User: How does a small helical protein grip a surface that mixes exposed aromatic rings with many charged and polar groups? The target is a CGNR zinc finger domain-containing protein from Oscillospiraceae, and the binder has 71 residues.

Target: MTTEQWERENQDTLMEYFIDGNSSVRRIQCEYCRKVIYTQTRNRKYCSFQTCGHKMLNLRKSLKKRVERGKYTCACCGKQFLPIRADARYCSNACRQKDYRHRKTATHTSLLGT

Starting binder: NNLDEPISDKEFNFLMRIYKKASSILGDLYTIKFGYPDLLSEEERKLVDKSIKSLNSIMDELEPIMERWAL

The predicted pose of the binder on its target:
């Protein structure tokens, strides 16, 4: 049983200690899921570091990678956008679909214009 | 300063493995201390309390290092 599991199973007891003014117990909100937790653990930010903490760190890394890539130019509308993937060419699925239809129409016209 | 440098995926995964092992041992010590108090003499309770403090300290030291994975 982990420390976090033990505290999770004993929230009523820890809450009573907190209400009684026991300074060893703190009331926090999980930084990921926002659930209220009573804890004796000094540096606790999450209901569980192995789950919510890890998920928060994954989210931070993903957001940083998007920012570090910088803005791309949409191959359809020319607007700048922040890509989700390194190989992104369009700012939205609408622009992707619009460009596909335009290329399909242009190919048809070229074949007929001979 | 090394405290401001990101750590690699390999380093993060290794530290998380140590953290999980420490957390598992710590939870088992809590189970003995609070669930089976009659198993322990007074001296054995003191040793368990000392071990609990050390494992908490290890986990407390590992968390900020692992958070550098997201820098």

Advisor: It has to cover the greasy patches while finding partners for the polar groups it takes away from water. Here two binder helices lie across a site made of helices and loops. Every structure and change in binding described is computed, not measured. Each step is compared with the template, the best design so far, and only an improvement is carried forward.

User: How is binding affected by Lys20Met + Glu67Lys?

Advisor: Negatively, according to the prediction. Binder Lys20, in the first helix, rests against target Gln50, while Glu67, in the second, forms a salt bridge with target Lys45 and touches target Leu57. The variant cannot be placed reliably. Putting a positive charge beside that lysine is a plausible cause, though Met20 may contribute.

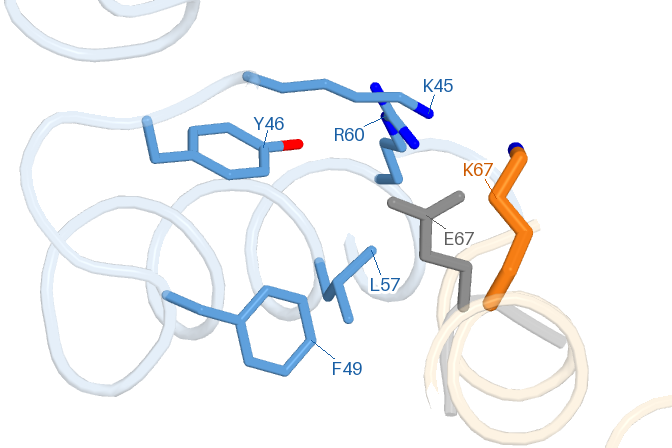
Glu67Lys is laid onto the template's pose near target Lys45, Leu57 and Arg60, with the old side chain gray, the new one orange and target residues blue. Here and below, any dashes link polar atoms that lie close in one sampled model; the text goes by what most predictions agree on, which may be fewer bonds.

User: Would Thr31Val + Ser57Asp help or hurt the interaction?

Advisor: Help, in the model. Thr31 only grazes target Met1, whereas valine, with a methyl in place of the hydroxyl, settles against it. Ser57 has no lasting partner, but aspartate forms a salt bridge with target Arg42. Either could supply the gain, and both enter the template.

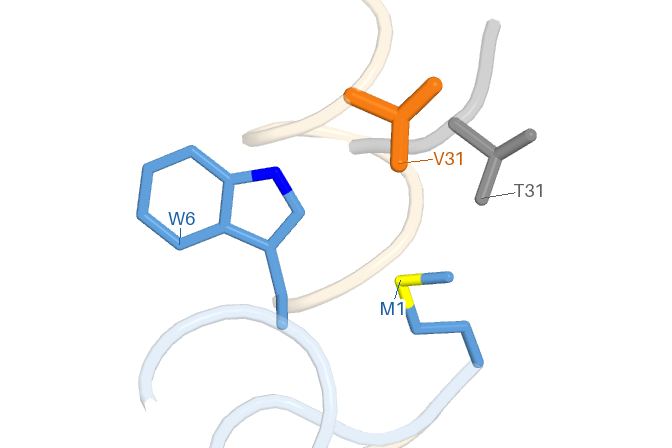
Thr31Val is shown with target Met1 and Trp6.

User: Could you check whether Phe34Tyr + Ala70Asn gives the target a stronger partner?

Advisor: It gives a much weaker predicted partner. Phe34, in the first helix, lies against target Trp6, and Ala70, at the end of the second, against target Leu57 and Arg60. Both substitutions add polar bulk to these contacts, which may be why no dependable arrangement emerges.

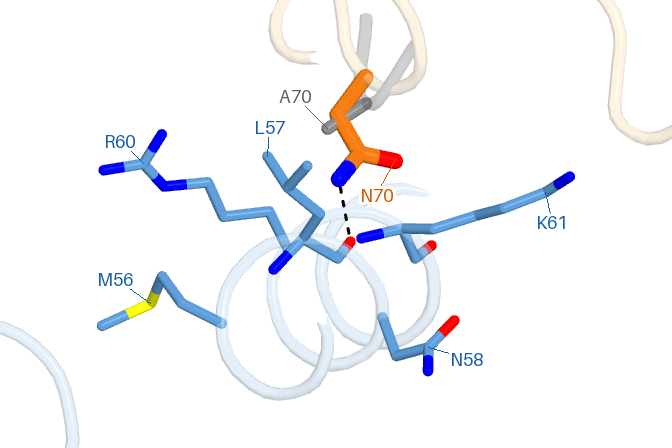
Ala70Asn is shown with target Leu57, Arg60 and Lys61.

User: How would you describe the impact of Tyr19His + Ser23Asp?

Advisor: Strongly positive, the prediction says, so both join the template. In the first helix, His19 keeps the tyrosine's contact with target Phe49 but gives up target Gln50. Asp23, like the serine, hydrogen bonds to target Thr3, and it adds a salt bridge with target Arg44 despite sitting near the like charge of target Glu4. Binder Met16 also gains target His54 and a hydrogen bond to target Gln50. The credit cannot be divided between the two substitutions.

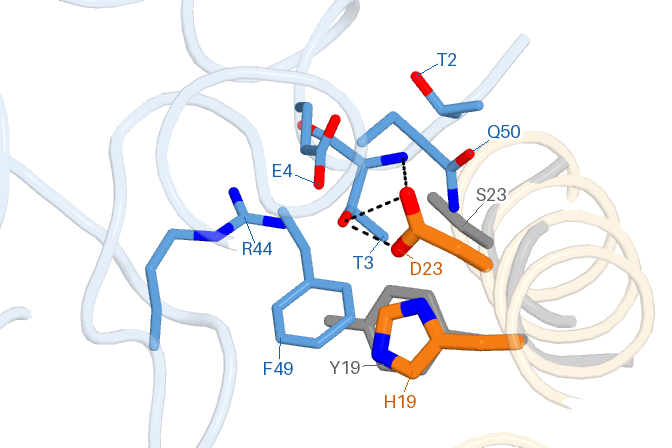
Tyr19His and Ser23Asp are shown with target Thr3, Glu4, Arg44, Phe49 and Gln50.

User: Would Phe34Val + Met66Pro be a step backward?

Advisor: Yes, predicted binding worsens sharply, and the binder's position becomes uncertain. Phe34 spans target Trp6 and Gln40, and Met66 touches target Phe49. Valine has less reach and proline tends to disrupt a helix, so either could be responsible.

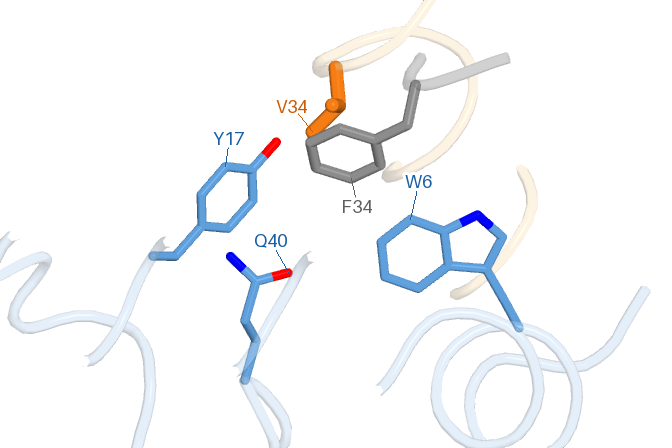
Phe34Val is shown with target Trp6, Tyr17 and Gln40.

User: Would you expect Asp23Ser + Tyr30Leu to destabilise the complex?

Advisor: No, its computed stability stays about the same, and the template stands. Ser23 loses the bridge to target Arg44 but still hydrogen bonds to target Thr3. Leu30 retains target Trp6 while dropping the tyrosine's contacts with target Thr3, Gln40 and Thr41. New contacts, including a hydrogen bond from binder His19 to target Gln50, may compensate.

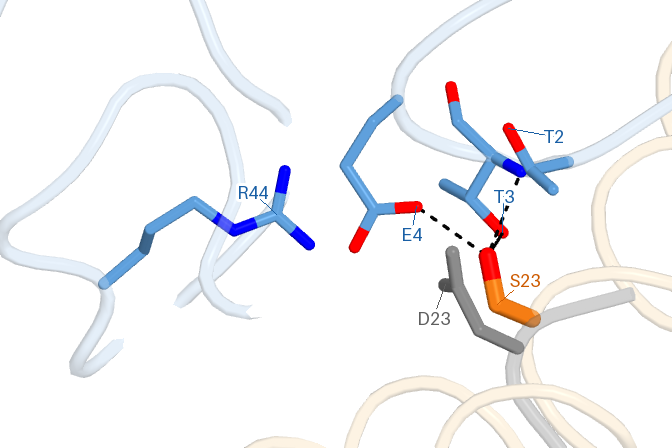
Asp23Ser is shown with target Thr2, Thr3, Glu4 and Arg44.

User: What do Gly27Thr + Ala70Glu do to binding?

Advisor: They weaken it greatly in the prediction, leaving no trustworthy placement. Gly27 skims the target's N-terminal residues, and Ala70 sits against target Leu57 and Arg60. Glutamate might seem a good match for that arginine, but either position may lack room for a larger side chain.

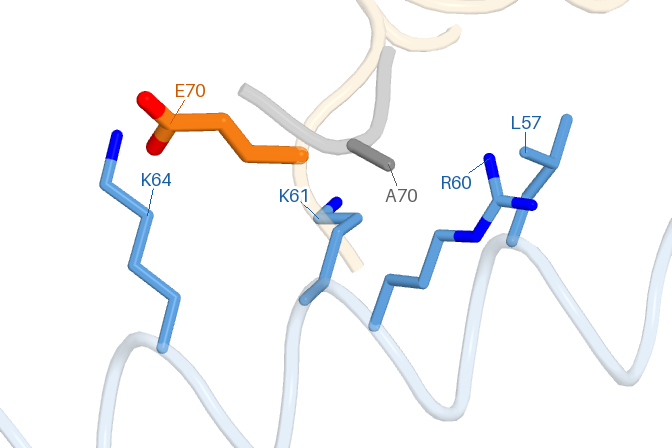
Ala70Glu is laid onto the template's pose near target Leu57, Arg60, Lys61 and Lys64.

User: Does Tyr30Leu + Val31Phe help or hurt?

Advisor: It is predicted to hurt badly. Phe31 makes fuller contact with target Trp6 than valine does, but Leu30 loses that ring and the hydrogen bond to target Thr41. Binder Leu26 also leaves target Thr3. Since Leu30 is tolerated alongside Ser23, the bulky Phe31 may be displacing its neighbour, though it is not tested alone.

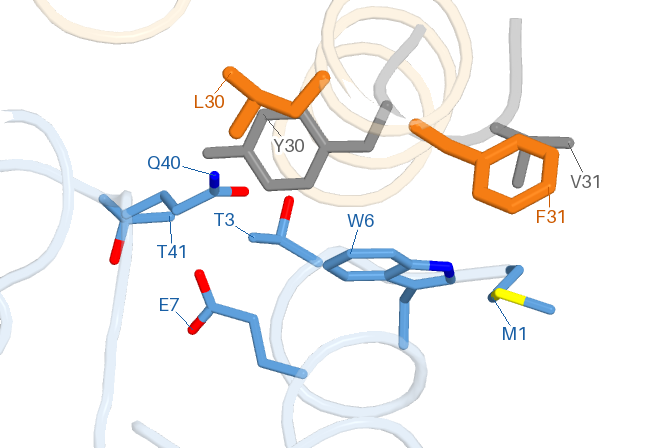
Tyr30Leu and Val31Phe are shown with target Met1, Thr3, Trp6 and Thr41.

User: Does Asp23Ala + Leu71Ile make a stronger partner for the target?

Advisor: No, a far weaker one in the model, with no reliable binding geometry. Alanine cannot make the side-chain hydrogen bonds that aspartate and serine offer target Thr3. Leu71, at the binder's tail, only brushes target Lys64, so position 23 is the likelier cause.

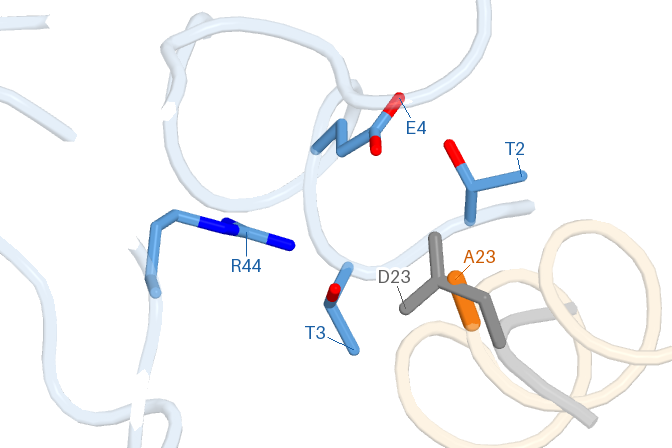
Asp23Ala is laid onto the template's pose near target Thr2, Thr3, Glu4 and Arg44.

User: What is the impact of Leu26Arg + Phe34Leu?

Advisor: Negative, as computed. Arg26 keeps the leucine's contact with target Thr3 and adds a hydrogen bond. However, Leu34 holds target Trp6 without reaching target Gln40, binder Tyr30 slips off that tryptophan, and Asp23 loses its bridge to target Arg44. These losses seem to outweigh the new bonding.

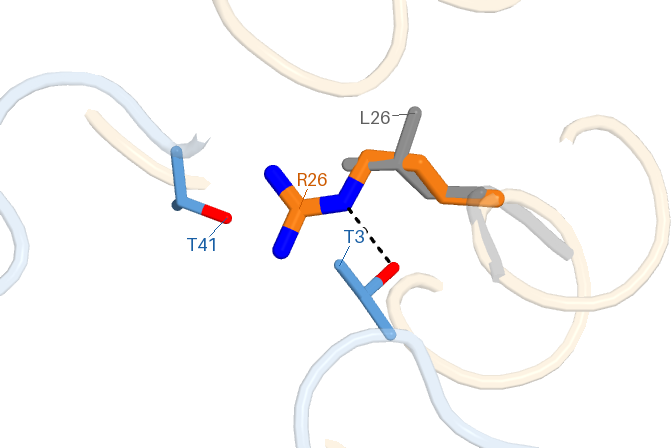
Leu26Arg is shown with target Thr3 and Thr41.

User: Would Met16Ile + Gly27Glu set the binder back?

Advisor: Yes, predicted binding falls steeply, and the complex is left unresolved. Met16 fits against target Phe49, Gln50 and His54, where isoleucine's branch near the backbone may be awkward. Glu27 again puts a side chain where glycine passes close to the target's N-terminus. Either could explain it.

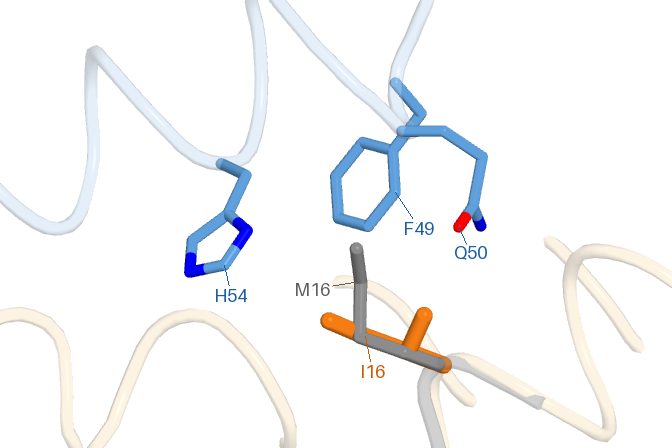
Met16Ile is laid onto the template's pose near target Phe49, Gln50 and His54.

User: Should Phe12Ser + Glu67Asp destabilise the complex?

Advisor: Yes, the modelled complex is severely destabilised and has no well-defined form. Phe12, early in the first helix, covers target His54 and Leu57, which little serine can hardly do. Asp67 keeps the charge but may be too short to serve both target Lys45 and Leu57.

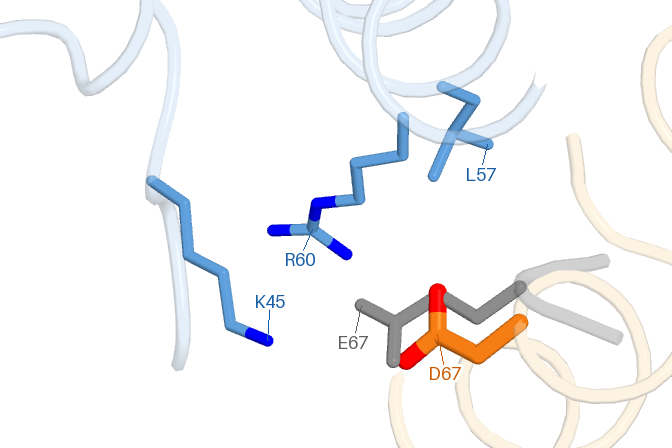
Glu67Asp is laid onto the template's pose near target Lys45, Leu57 and Arg60.

User: How does binding respond to Phe12Leu + Ala70Pro?

Advisor: Very negatively, by prediction, with no credible docking. Leucine stays greasy but lacks the flat ring that meets target His54 and Leu57. Proline may distort the helix end where Ala70 meets target Leu57 and Arg60. Their effects cannot be separated.

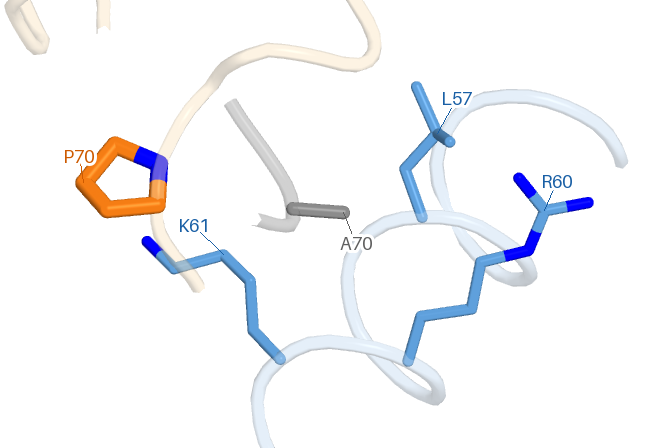
Ala70Pro is laid onto the template's pose near target Leu57, Arg60 and Lys61.

User: Would Met16Tyr + Asp23Ser be a help or a hindrance?

Advisor: A major hindrance in the model, which cannot settle on a placement. Serine at 23 can bond to target Thr3 and is tolerated in earlier designs, so suspicion falls on Tyr16. Its rigid, hydroxyl-tipped ring may not fit where methionine meets target Phe49, Gln50 and His54.

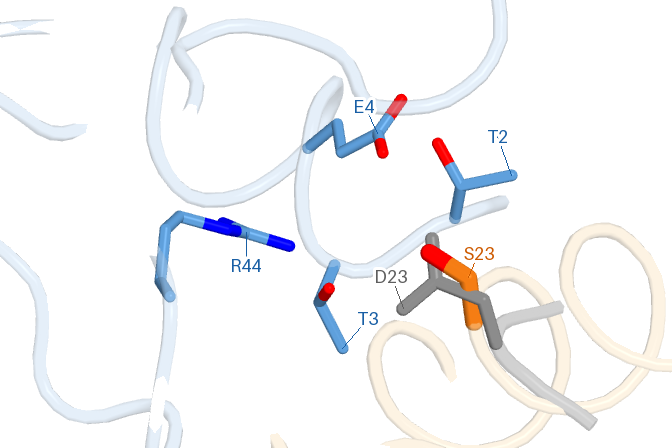
Asp23Ser is laid onto the template's pose near target Thr2, Thr3, Glu4 and Arg44.

User: Would the target find a stronger partner with Ala22Val + Asn56Gln?

Advisor: Yes, a stronger predicted partner, and both substitutions pass into the template. Neither residue at 22 holds on to the target. Gln56, in the second helix, still leans on target Arg42 but loses the asparagine's backbone hydrogen bond. Elsewhere, binder His19 bonds to target Gln50 and binder Glu63 meets target Phe49, while Asp23 loses its bridge to target Arg44. The substituted residues' own contacts do not explain the gain.

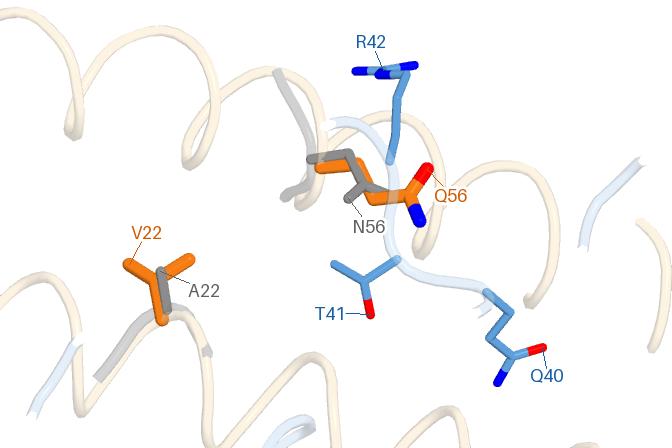
Ala22Val and Asn56Gln are shown with target Gln40, Thr41 and Arg42.

User: How would you rate the effect of Met16Arg + Met66Ile?

Advisor: Strongly negative, in the prediction. Both methionines touch target Phe49, and neither replacement keeps a stable contact. The binder shifts, pulling Phe12 off target His54 and Leu57 and breaking Asp9's salt bridge with target Lys61. A charge at the largely enclosed position 16 may be hard to accommodate.

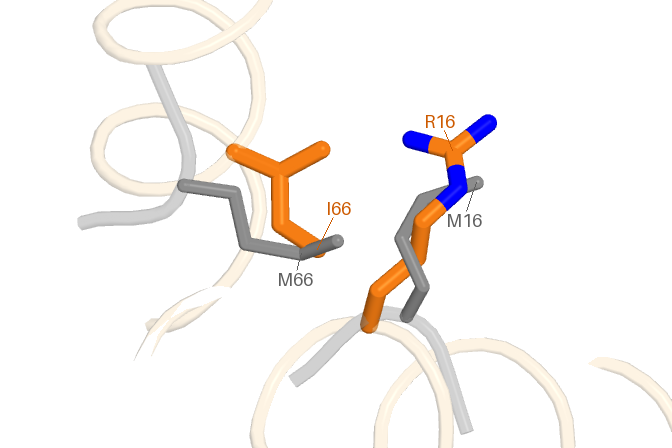
Met16Arg and Met66Ile are shown with the old binder laid onto the new pose and no target residue close enough to draw.

User: Is Met16Phe + Trp69Gln a step backward?

Advisor: Yes, computed binding worsens. Phe16 still meets target Phe49, Gln50 and His54, although the hydrogen bonds from binder positions 16 and 19 to target Gln50 disappear. Trp69, near the end of the second helix, spreads across target His54, Leu57, Asn58 and Lys61, whereas glutamine just grazes the lysine. That lost coverage probably contributes.

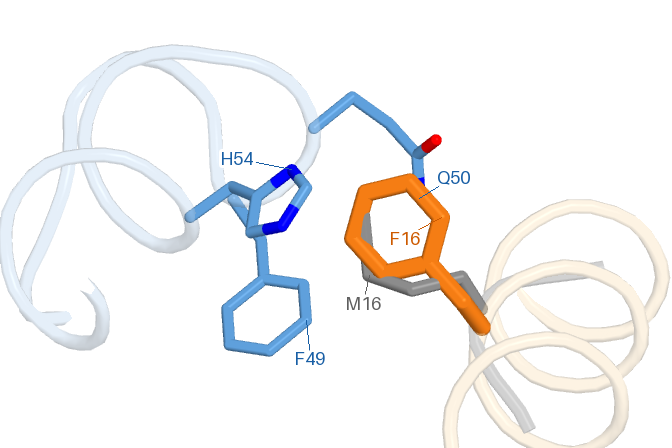
Met16Phe is shown with target Phe49, Gln50 and His54.

User: Do you expect Met16Leu + Gln56Ser to loosen the complex?

Advisor: No, predicted stability is about unchanged, so the template stays. Leu16 reproduces methionine's contacts with target Phe49, Gln50 and His54, hydrogen bond included, suggesting that a similarly sized aliphatic chain without an early branch will do. Ser56 trades side-on contact with target Arg42 for a backbone hydrogen bond.

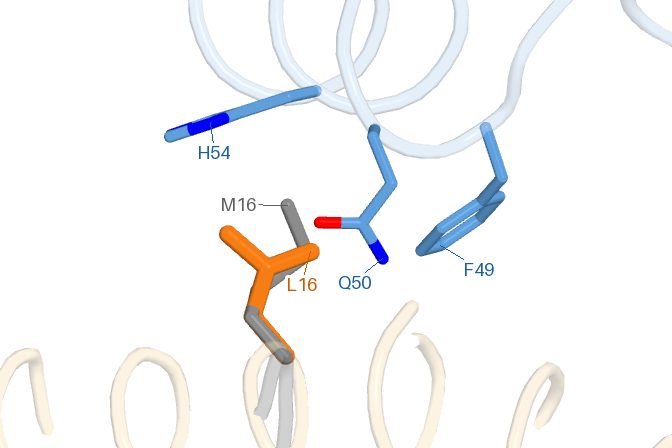
Met16Leu is shown with target Phe49, Gln50 and His54.

User: How is binding affected by Asp23Asn + Met66Ile?

Advisor: It isn't, really, in the model, and neither substitution is kept. Asn23 still hydrogen bonds to target Thr3 and replaces the like-charge encounter with target Glu4 by a hydrogen bond. Ile66 retains target Phe49. A few contacts fade, including binder Phe12's with target Leu57. Tolerance of Ile66 here points to Arg16 as the likelier trouble in their earlier pairing.

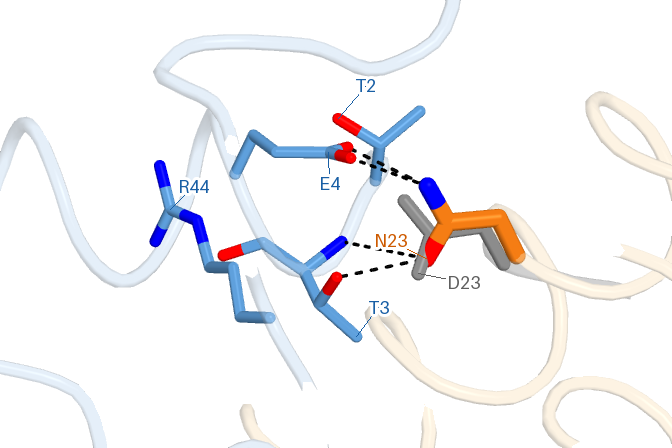
Asp23Asn is shown with target Thr2, Thr3, Glu4 and Arg44.

User: Which design is best overall?

Advisor: The one carrying Tyr19His + Ala22Val + Ser23Asp + Thr31Val + Asn56Gln + Ser57Asp. It is predicted to bind far better than the starting binder, and its interface is modelled with confidence.

Final binder: NNLDEPISDKEFNFLMRIHKKVDSILGDLYVIKFGYPDLLSEEERKLVDKSIKSLQDIMDELEPIMERWAL

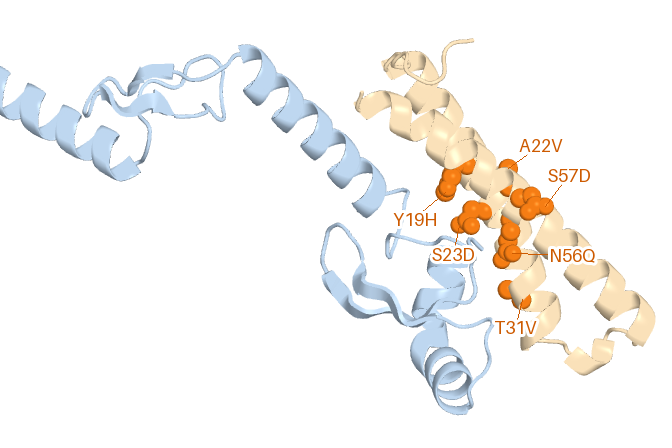
The whole final complex is shown with the target pale blue, the binder pale orange and the side chains that differ from the start as orange spheres.

User: So what does this target want from a binder?

Advisor: The predictions favor nonpolar cover for the target's Phe49, His54 and Leu57, supplied by binder Phe12 and Trp69, methionine or leucine at 16, and methionine or isoleucine at 66. At the other end, binder Phe34 and Tyr30 cover target Trp6, though leucine can sometimes serve at 30.

Among polar contacts, they favor a small hydrogen-bonding side chain at binder position 23, whether aspartate, asparagine or serine, facing target Thr3. His19 sits by target Phe49 and Gln50. Acidic binder residues meet the target's positive charges: Asp57 and Asp60 pair with Arg42, Glu67 with Lys45, and Asp9 with Lys61.

They disfavor enlarging binder Gly27 or Ala70, bulk at 31, charge or rings at 16, proline in the second helix, shrinking Phe12, Phe34 or Trp69, and reversing the charge at 67. Because every substitution comes paired with another, each of these preferences remains an inference.